The surface this binder covered on chalcone synthase from Rhynchospora pubera was a largely nonpolar helix and the β-strands beside it, with charged side chains around the rim. All structures and effects on binding here are a model's best guesses, and none were measured.

Target sequence, possibly one domain of the enzyme: MYLKPSVPIHIKNNIRKSLSKAFTPLGITDWNSLFWIVHPGGKKILDELLNELKLDKEKLLATRRVLAEYGNIGSGSVIFVMDEMRKRSKGKATTGEGAQFGVLLGFGPGLTIETTVLRAIAIPN

Starting 92-residue minibinder: MEIEFVDFDDDSEPIFALEVISVSEDDDEPKSPLVAMFDGNNTLRVKKKDTSDSAKKKFKRFKKMIKEILKKKKDVEATIDDDKLTIKFEDN

Computed backbone of the complex, before any changes:
Amino acid sequence: MYLKPSVPIHIKNNIRKSLSKAFTPLGITDWNSLFWIVHPGGKKILDELLNELKLDKEKLLATRRVLAEYGNIGSGSVIFVMDEMRKRSKGKATTGEGAQFGVLLGFGPGLTIETTVLRAIAIPN
Amino acid sequence: MEIEFVDFDDDSEPIFALEVISVSEDDDEPKSPLVAMFDGNNTLRVKKKDTSDSAKKKFKRFKKMIKEILKKKKDVEATIDDDKLTIKFEDN
Repeated sequence: MYLKPSVPIHIKNNIRKSLSKAFTPLGITDWNSLFWIVHPGGKKILDELLNELKLDKEKLLATRRVLAEYGNIGSGSVIFVMDEMRKRSKGKATTGEGAQFGVLLGFGPGLTIETTVLRAIAIPN
Repeated sequence: MEIEFVDFDDDSEPIFALEVISVSEDDDEPKSPLVAMFDGNNTLRVKKKDTSDSAKKKFKRFKKMIKEILKKKKDVEATIDDDKLTIKFEDN
């Protein structure tokens, strides 16, 4: 699935509202405390997320690896971002690259942003 | 997103697991028509959430997308049926 050019602008205008709504019940306001699984919709979309949320670059490395390897092939690519994160979490305290909580961002038809709040699981040694 | 992720059963040994706490579904957009479920053997199962035409159409499109990914990604196996899709990821 190819995301329309207006998606980065929609993300810029709406992402903080969507995140605040999802994470207010947990009292989380530091987006860099989270692990990040993002639909790899394109370089510009990911750059916009980084800039708008002031995310550290490492938060999107799993997503960018999948984008580089496979491109934007629709919502199914999120599954492979999760697999990349699993590999990057090896040797870390949690399945979320060491973070306790994270977010899964999906982008669908009609400029939909879907926000899923996730809890990572401790990785036994 | 078109896929809702759900947790393993309590008896599972999750290696890949991420626990779903909440999904923001308050928008007017369509609900997620597919469900993904992890198990403890690096396996993801995806199925239709219900028998609706929307779920059938989205699942058909999802299967096509996975087939395209698998042409390039050789470290996974997939079993694709009318009613479910199973993806087994390479062990570490």

In the starting model, the binder's first strand paired with the target's backbone at V117 and R119, while binder F38, F62 and F89 lay against the target helix carrying I79, F80 and M82.

## Variant 1: F5Q and F62H

The predicted interface for F5Q with F62H was likely worse than that of the starting design. Loop residue F5 had covered target I79 and M82, and helix residue F62 had also touched I79. With both more polar, the model could not place the binder reliably, perhaps because that greasy patch was poorly covered.

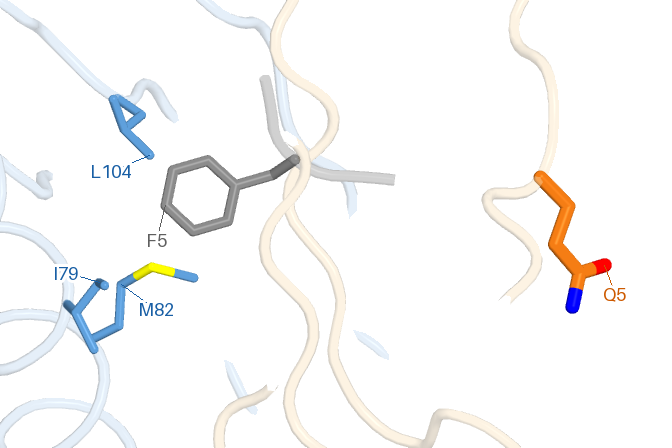
F5Q near target I79, M82 and L104, with the variant laid onto the earlier pose (old side chain gray, new one orange, target residues blue). The close-ups each come from a single predicted structure, whose polar contacts are dashed; the discussion ignores those that don't recur across predictions.

## Variant 2: E19A and T79S

This variant behaved in the prediction much like the starting design, which was retained. In the first strand, alanine gave up E19's salt bridge and backbone hydrogen bond with target R119 and only grazed the target strand, so these contacts seemed dispensable here. Binder position 79 made no consistent contact either way.

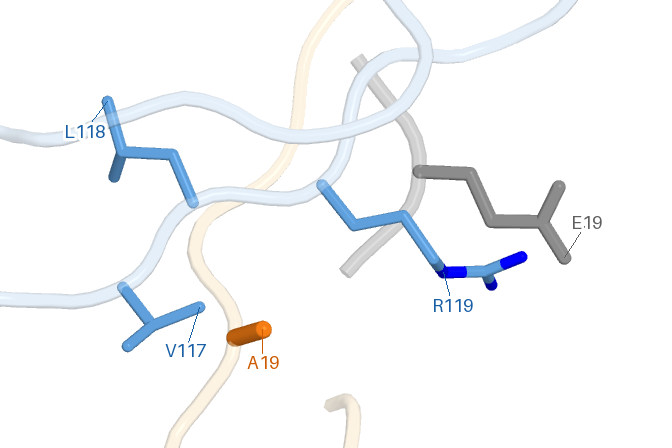
E19A beside target V117, L118 and R119, with the old binder laid onto the new pose.

## Variant 3: S24Y and F89L

S24Y and F89L were predicted to weaken binding. Loop residue S24 had made a backbone hydrogen bond with target T115, and F89, in the last strand, had rested on target I79, F80 and D83. No dependable pose remained. Tyrosine may have crowded the loop, or leucine may have covered too little of the helix.

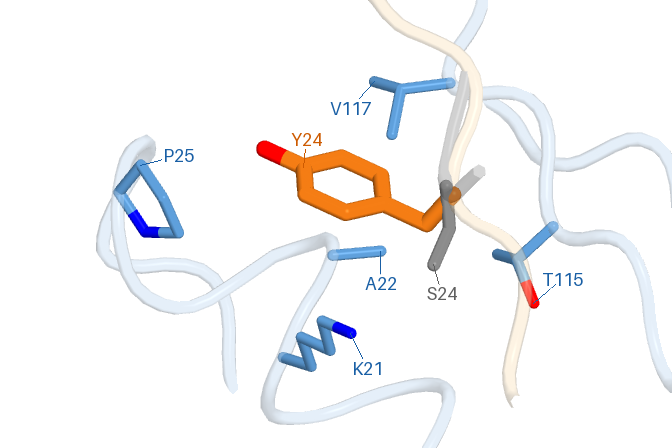
S24Y among target K21, A22, P25, T115 and V117.

## Variant 4: I3V, F62L and K72S

With I3V, F62L and K72S, the modelled interface was probably poorer than the starting one. Loop residue I3 had only brushed target I79, while in the binder's helix F62 lay against I79 and K72 against target Y70. All three side chains shrank and the pose became uncertain, with no way to assign blame.

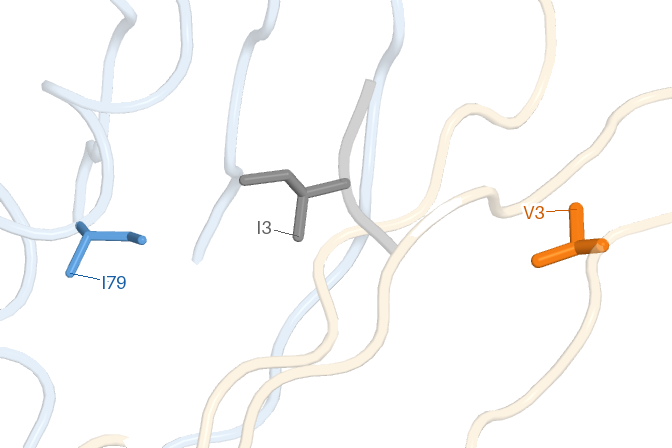
I3V near target I79, with the variant laid onto the earlier pose.

## Variant 5: F62H

F62H alone behaved as a compromised binder in the model. Replacing the phenyl ring on target I79 with a smaller, more polar ring was enough to unsettle the pose, so this mutation could account for variant 1 without F5Q.

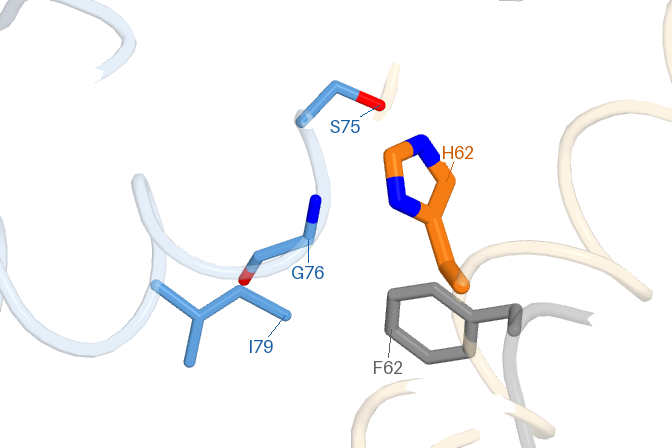
F62H beside target S75, G76 and I79.

## Variant 6: F62D

F62D was expected to weaken binding. The model again found no convincing placement. Aspartate is short and costly to strip of water, and the hydrocarbon side chain of target I79 could presumably offer nothing in return.

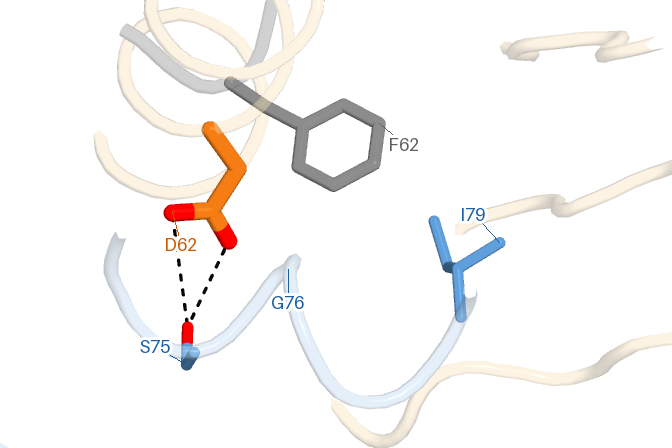
F62D beside target S75, G76 and I79.

## Variant 7: F62N

The computed interface for F62N was likely worse than the starting design's, which remained the best design so far. A neutral amide also left the pose unresolved, so charge alone did not explain the losses. Target I79 seemed to need a large nonpolar partner.

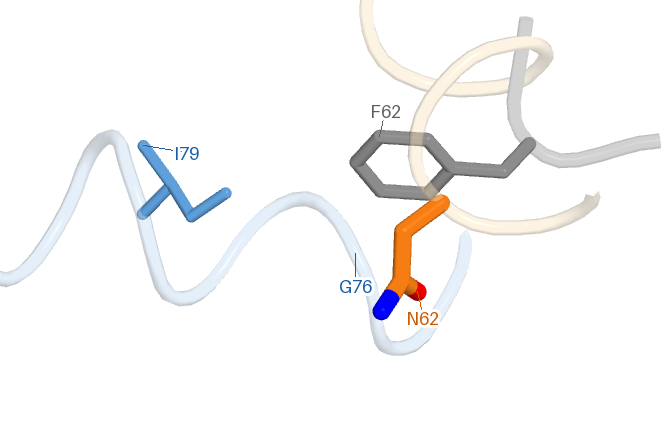
F62N near target G76 and I79.

## Variant 8: A17K and A36I

This variant behaved as an improved binder in the prediction and became the best design so far. In the first strand, K17 kept the backbone hydrogen bond to target T95 and added packing on target I121. In the second, I36 reached target M82, which alanine had not steadily touched, plausibly filling a nonpolar gap.

The pose also shifted, bringing binder V23 onto target P25, binder L44 onto target M82, and binder R61 into a salt bridge with target E114.

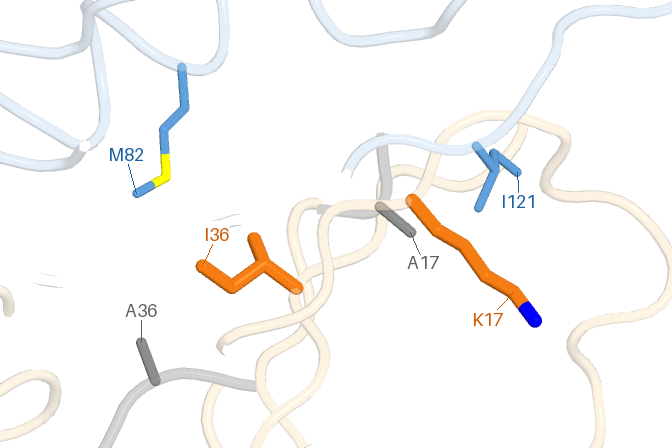
A17K and A36I with target I121 and M82.

## Variant 9: K17E

K17E left predicted binding about unchanged and was not kept. Glutamate preserved both contacts with target T95 and I121, although binder M65 lost touch with target S75. Charge at position 17 apparently mattered little, as might be expected when the contacts come from the backbone and the side chain's carbon stem.

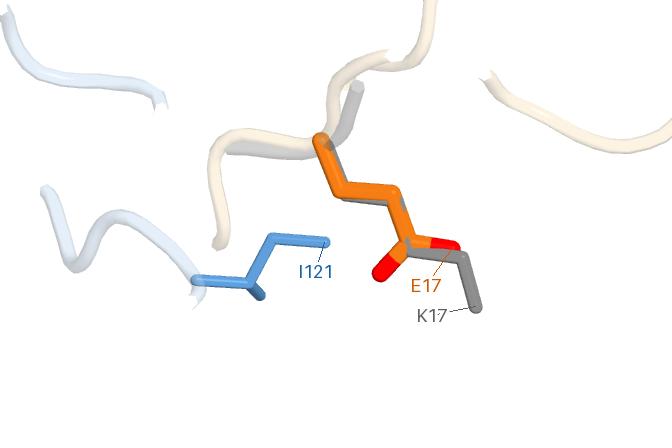
K17E next to target I121.

## Variant 10: E19R, F38M and K72M

The predicted interface for E19R, F38M and K72M was far worse than that of the best design so far, and no reliable pose emerged. E19R put a positive charge where glutamate had paired with target R119. F38M removed a second-strand ring from target M82, D83 and R86, and K72M removed the amine that had hydrogen-bonded to target I73's backbone. Any of these could have contributed.

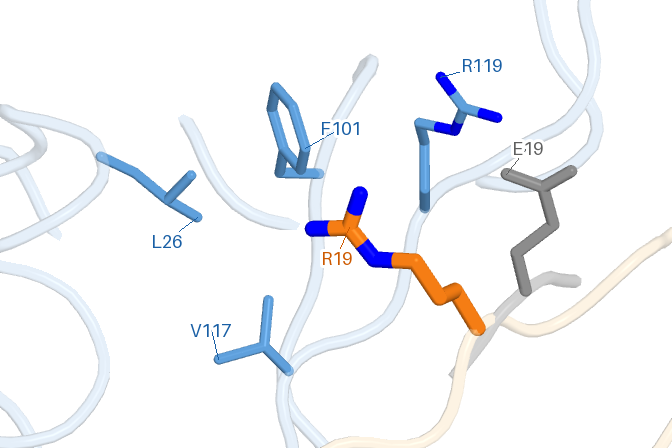
E19R near target L26, F101, V117 and R119.

## Variant 11: I21L and I69V

In the model, this variant behaved as a better binder, and both mutations were carried forward. L21 kept the strand pairing with target V117 and extended its packing from V117 and R119 to F101 and L118, while binder V23 also reached V117. In the binder's helix, V69 still touched target G76 and F80 but lost I73. Leucine's fit against the sheet was the likelier benefit, though it was not tested alone.

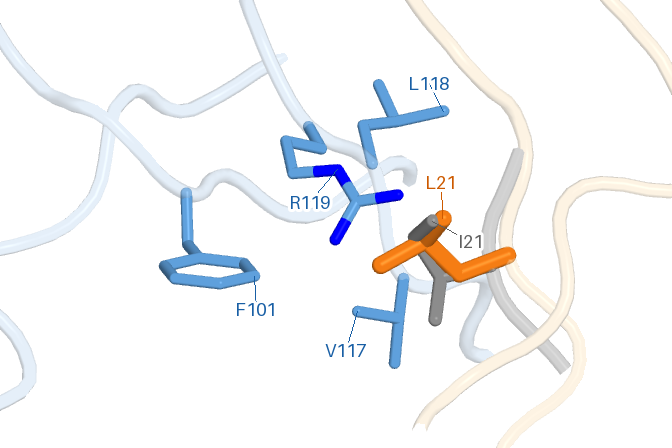
I21L against target F101, V117, L118 and R119.

## Variant 12: I36H and E68D

I36H and E68D were predicted to weaken binding sharply, and the binder could no longer be positioned with confidence. Histidine replaced the nonpolar contact with target M82. Helix residue E68 had hydrogen-bonded to target S75 and the backbone of S75 and G76, where the target helix begins. Carboxylates suit such helix starts, and aspartate may have been too short to reach.

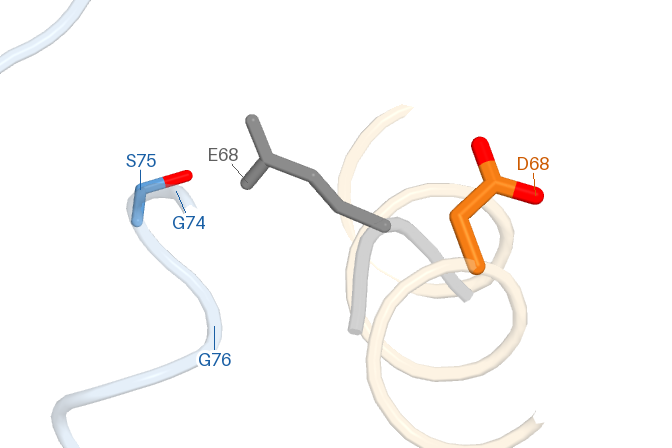
E68D near target G74, S75 and G76.

## Variant 13: V76R

The modelled interface for V76R was likely better than that of the best design so far, which it replaced. Valine in this loop had hardly reached target F80, whereas arginine lay against it, and binder M65 gained contact with target V78. Arginine's length and flat, charged tip probably suited an aromatic ring at the rim.

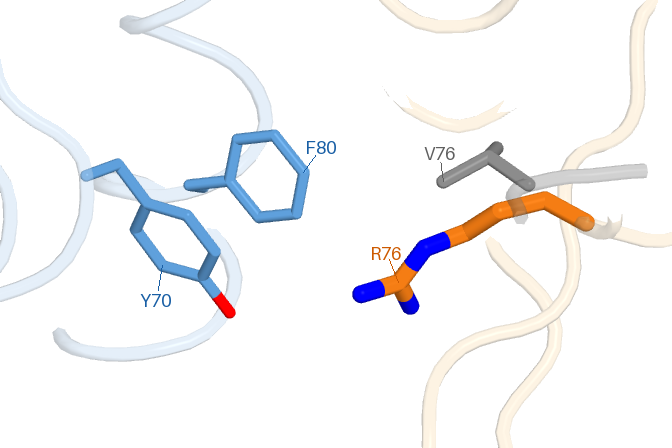
V76R with target Y70 and F80.

## Variant 14: F16M and E19K

This variant behaved as a poorer binder in the prediction and was dropped. In the first strand, M16 kept phenylalanine's contacts with target R86 and T95. K19 kept the backbone pairing and touched target I121, but traded the salt bridge for a like charge near target R119. Binder L21 and E25 also lost target L118 and P25, respectively. Since alanine had been tolerated at 19, repulsion seemed a likelier cause than the missing bridge, though F16M could have contributed.

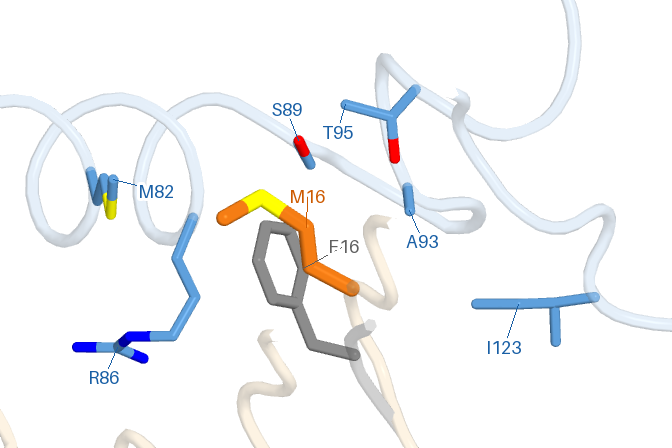
F16M among target M82, R86, S89, A93, T95 and I123.

## Variant 15: K72A, K73Y and N92D

K72A, K73Y and N92D were predicted to strengthen binding, and all were kept. A72 still touched target I73. In the adjoining loop, Y73 spread across target Y70, I73 and F80, where lysine had reached only Y70. The terminal residue, previously just skimming the target, now formed salt bridges with target R86 and K90 and lay against K87. Together these gains presumably outweighed the lost contacts of binder N42 with target R86 and binder R61 with target E114.

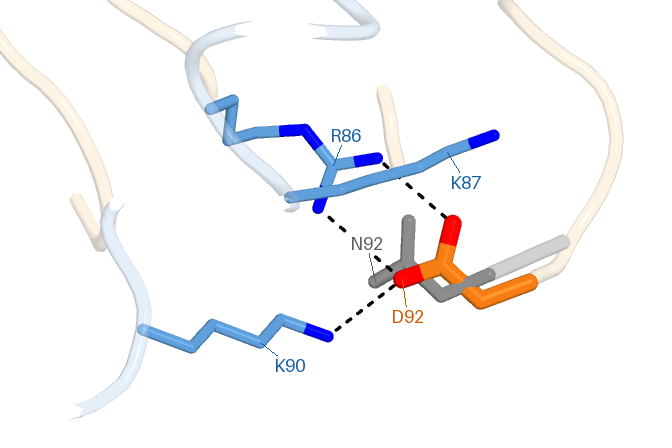
N92D with target R86, K87 and K90.

## Variant 16: L18H and A72L

The computed interface for L18H with A72L was probably worse than that of the best design so far, so neither was kept. H18 still met target F35 and A120 but lost M85, while L72 touched target I73 just as alanine had. The first strand gained contacts with target I121 and I123 but lost those with T95 and L118. A polar ring may have suited this hydrophobic pocket poorly.

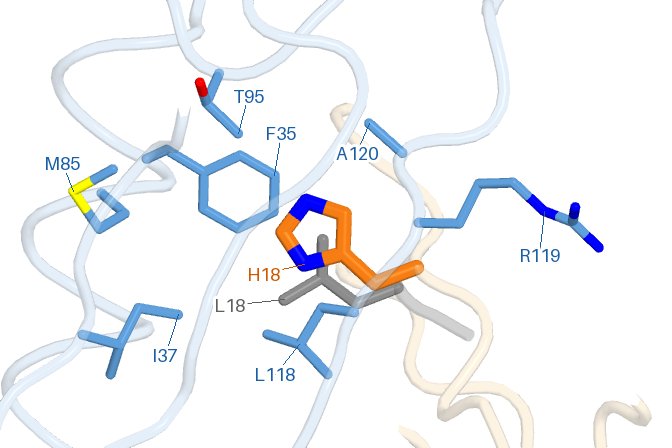
L18H among target F35, I37, M85, T95, L118, R119 and A120.

## What the predictions favor

Variant 15 was the overall best, with a confidently modelled interface and far better predicted binding than the start. It carried A17K, I21L, A36I, I69V, K72A, K73Y, V76R and N92D.

Final sequence: MEIEFVDFDDDSEPIFKLEVLSVSEDDDEPKSPLVIMFDGNNTLRVKKKDTSDSAKKKFKRFKKMIKEVLKAYKDREATIDDDKLTIKFEDD

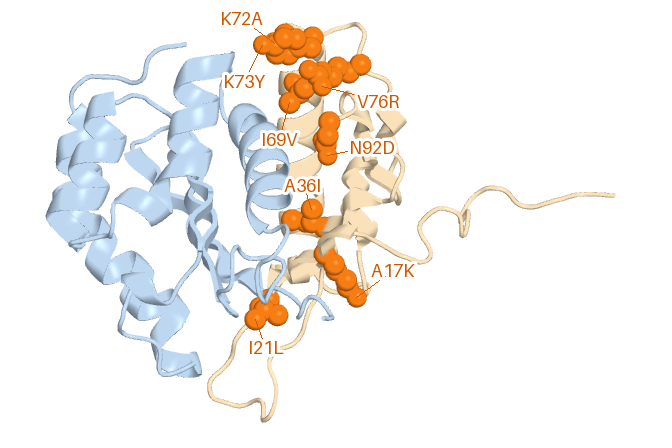
The final complex, with the target pale blue, the binder pale orange and side chains that differ from the start as orange spheres.

The predictions favored nonpolar cover for the target helix: binder F62 and F89 on I79, and binder I36 and F38 on M82. Along the target sheet, they favored backbone pairing with V117 and R119, with leucines at binder 18 and 21 filling the neighboring hydrophobic surface. At the rim, they favored binder Y73 and R76 against target F80, glutamate at binder 68 where the target helix begins, and an acid at binder 92 beside target R86 and K90. Binder 17 accepted either charge.

The firmest evidence came from single mutations, which supported arginine at binder 76 and argued against polar residues at 62. More tentatively, since these came in combinations, the predictions disfavored histidine at binder 18 or 36, shorter side chains at 68 or 89, and a positive charge at 19 facing target R119.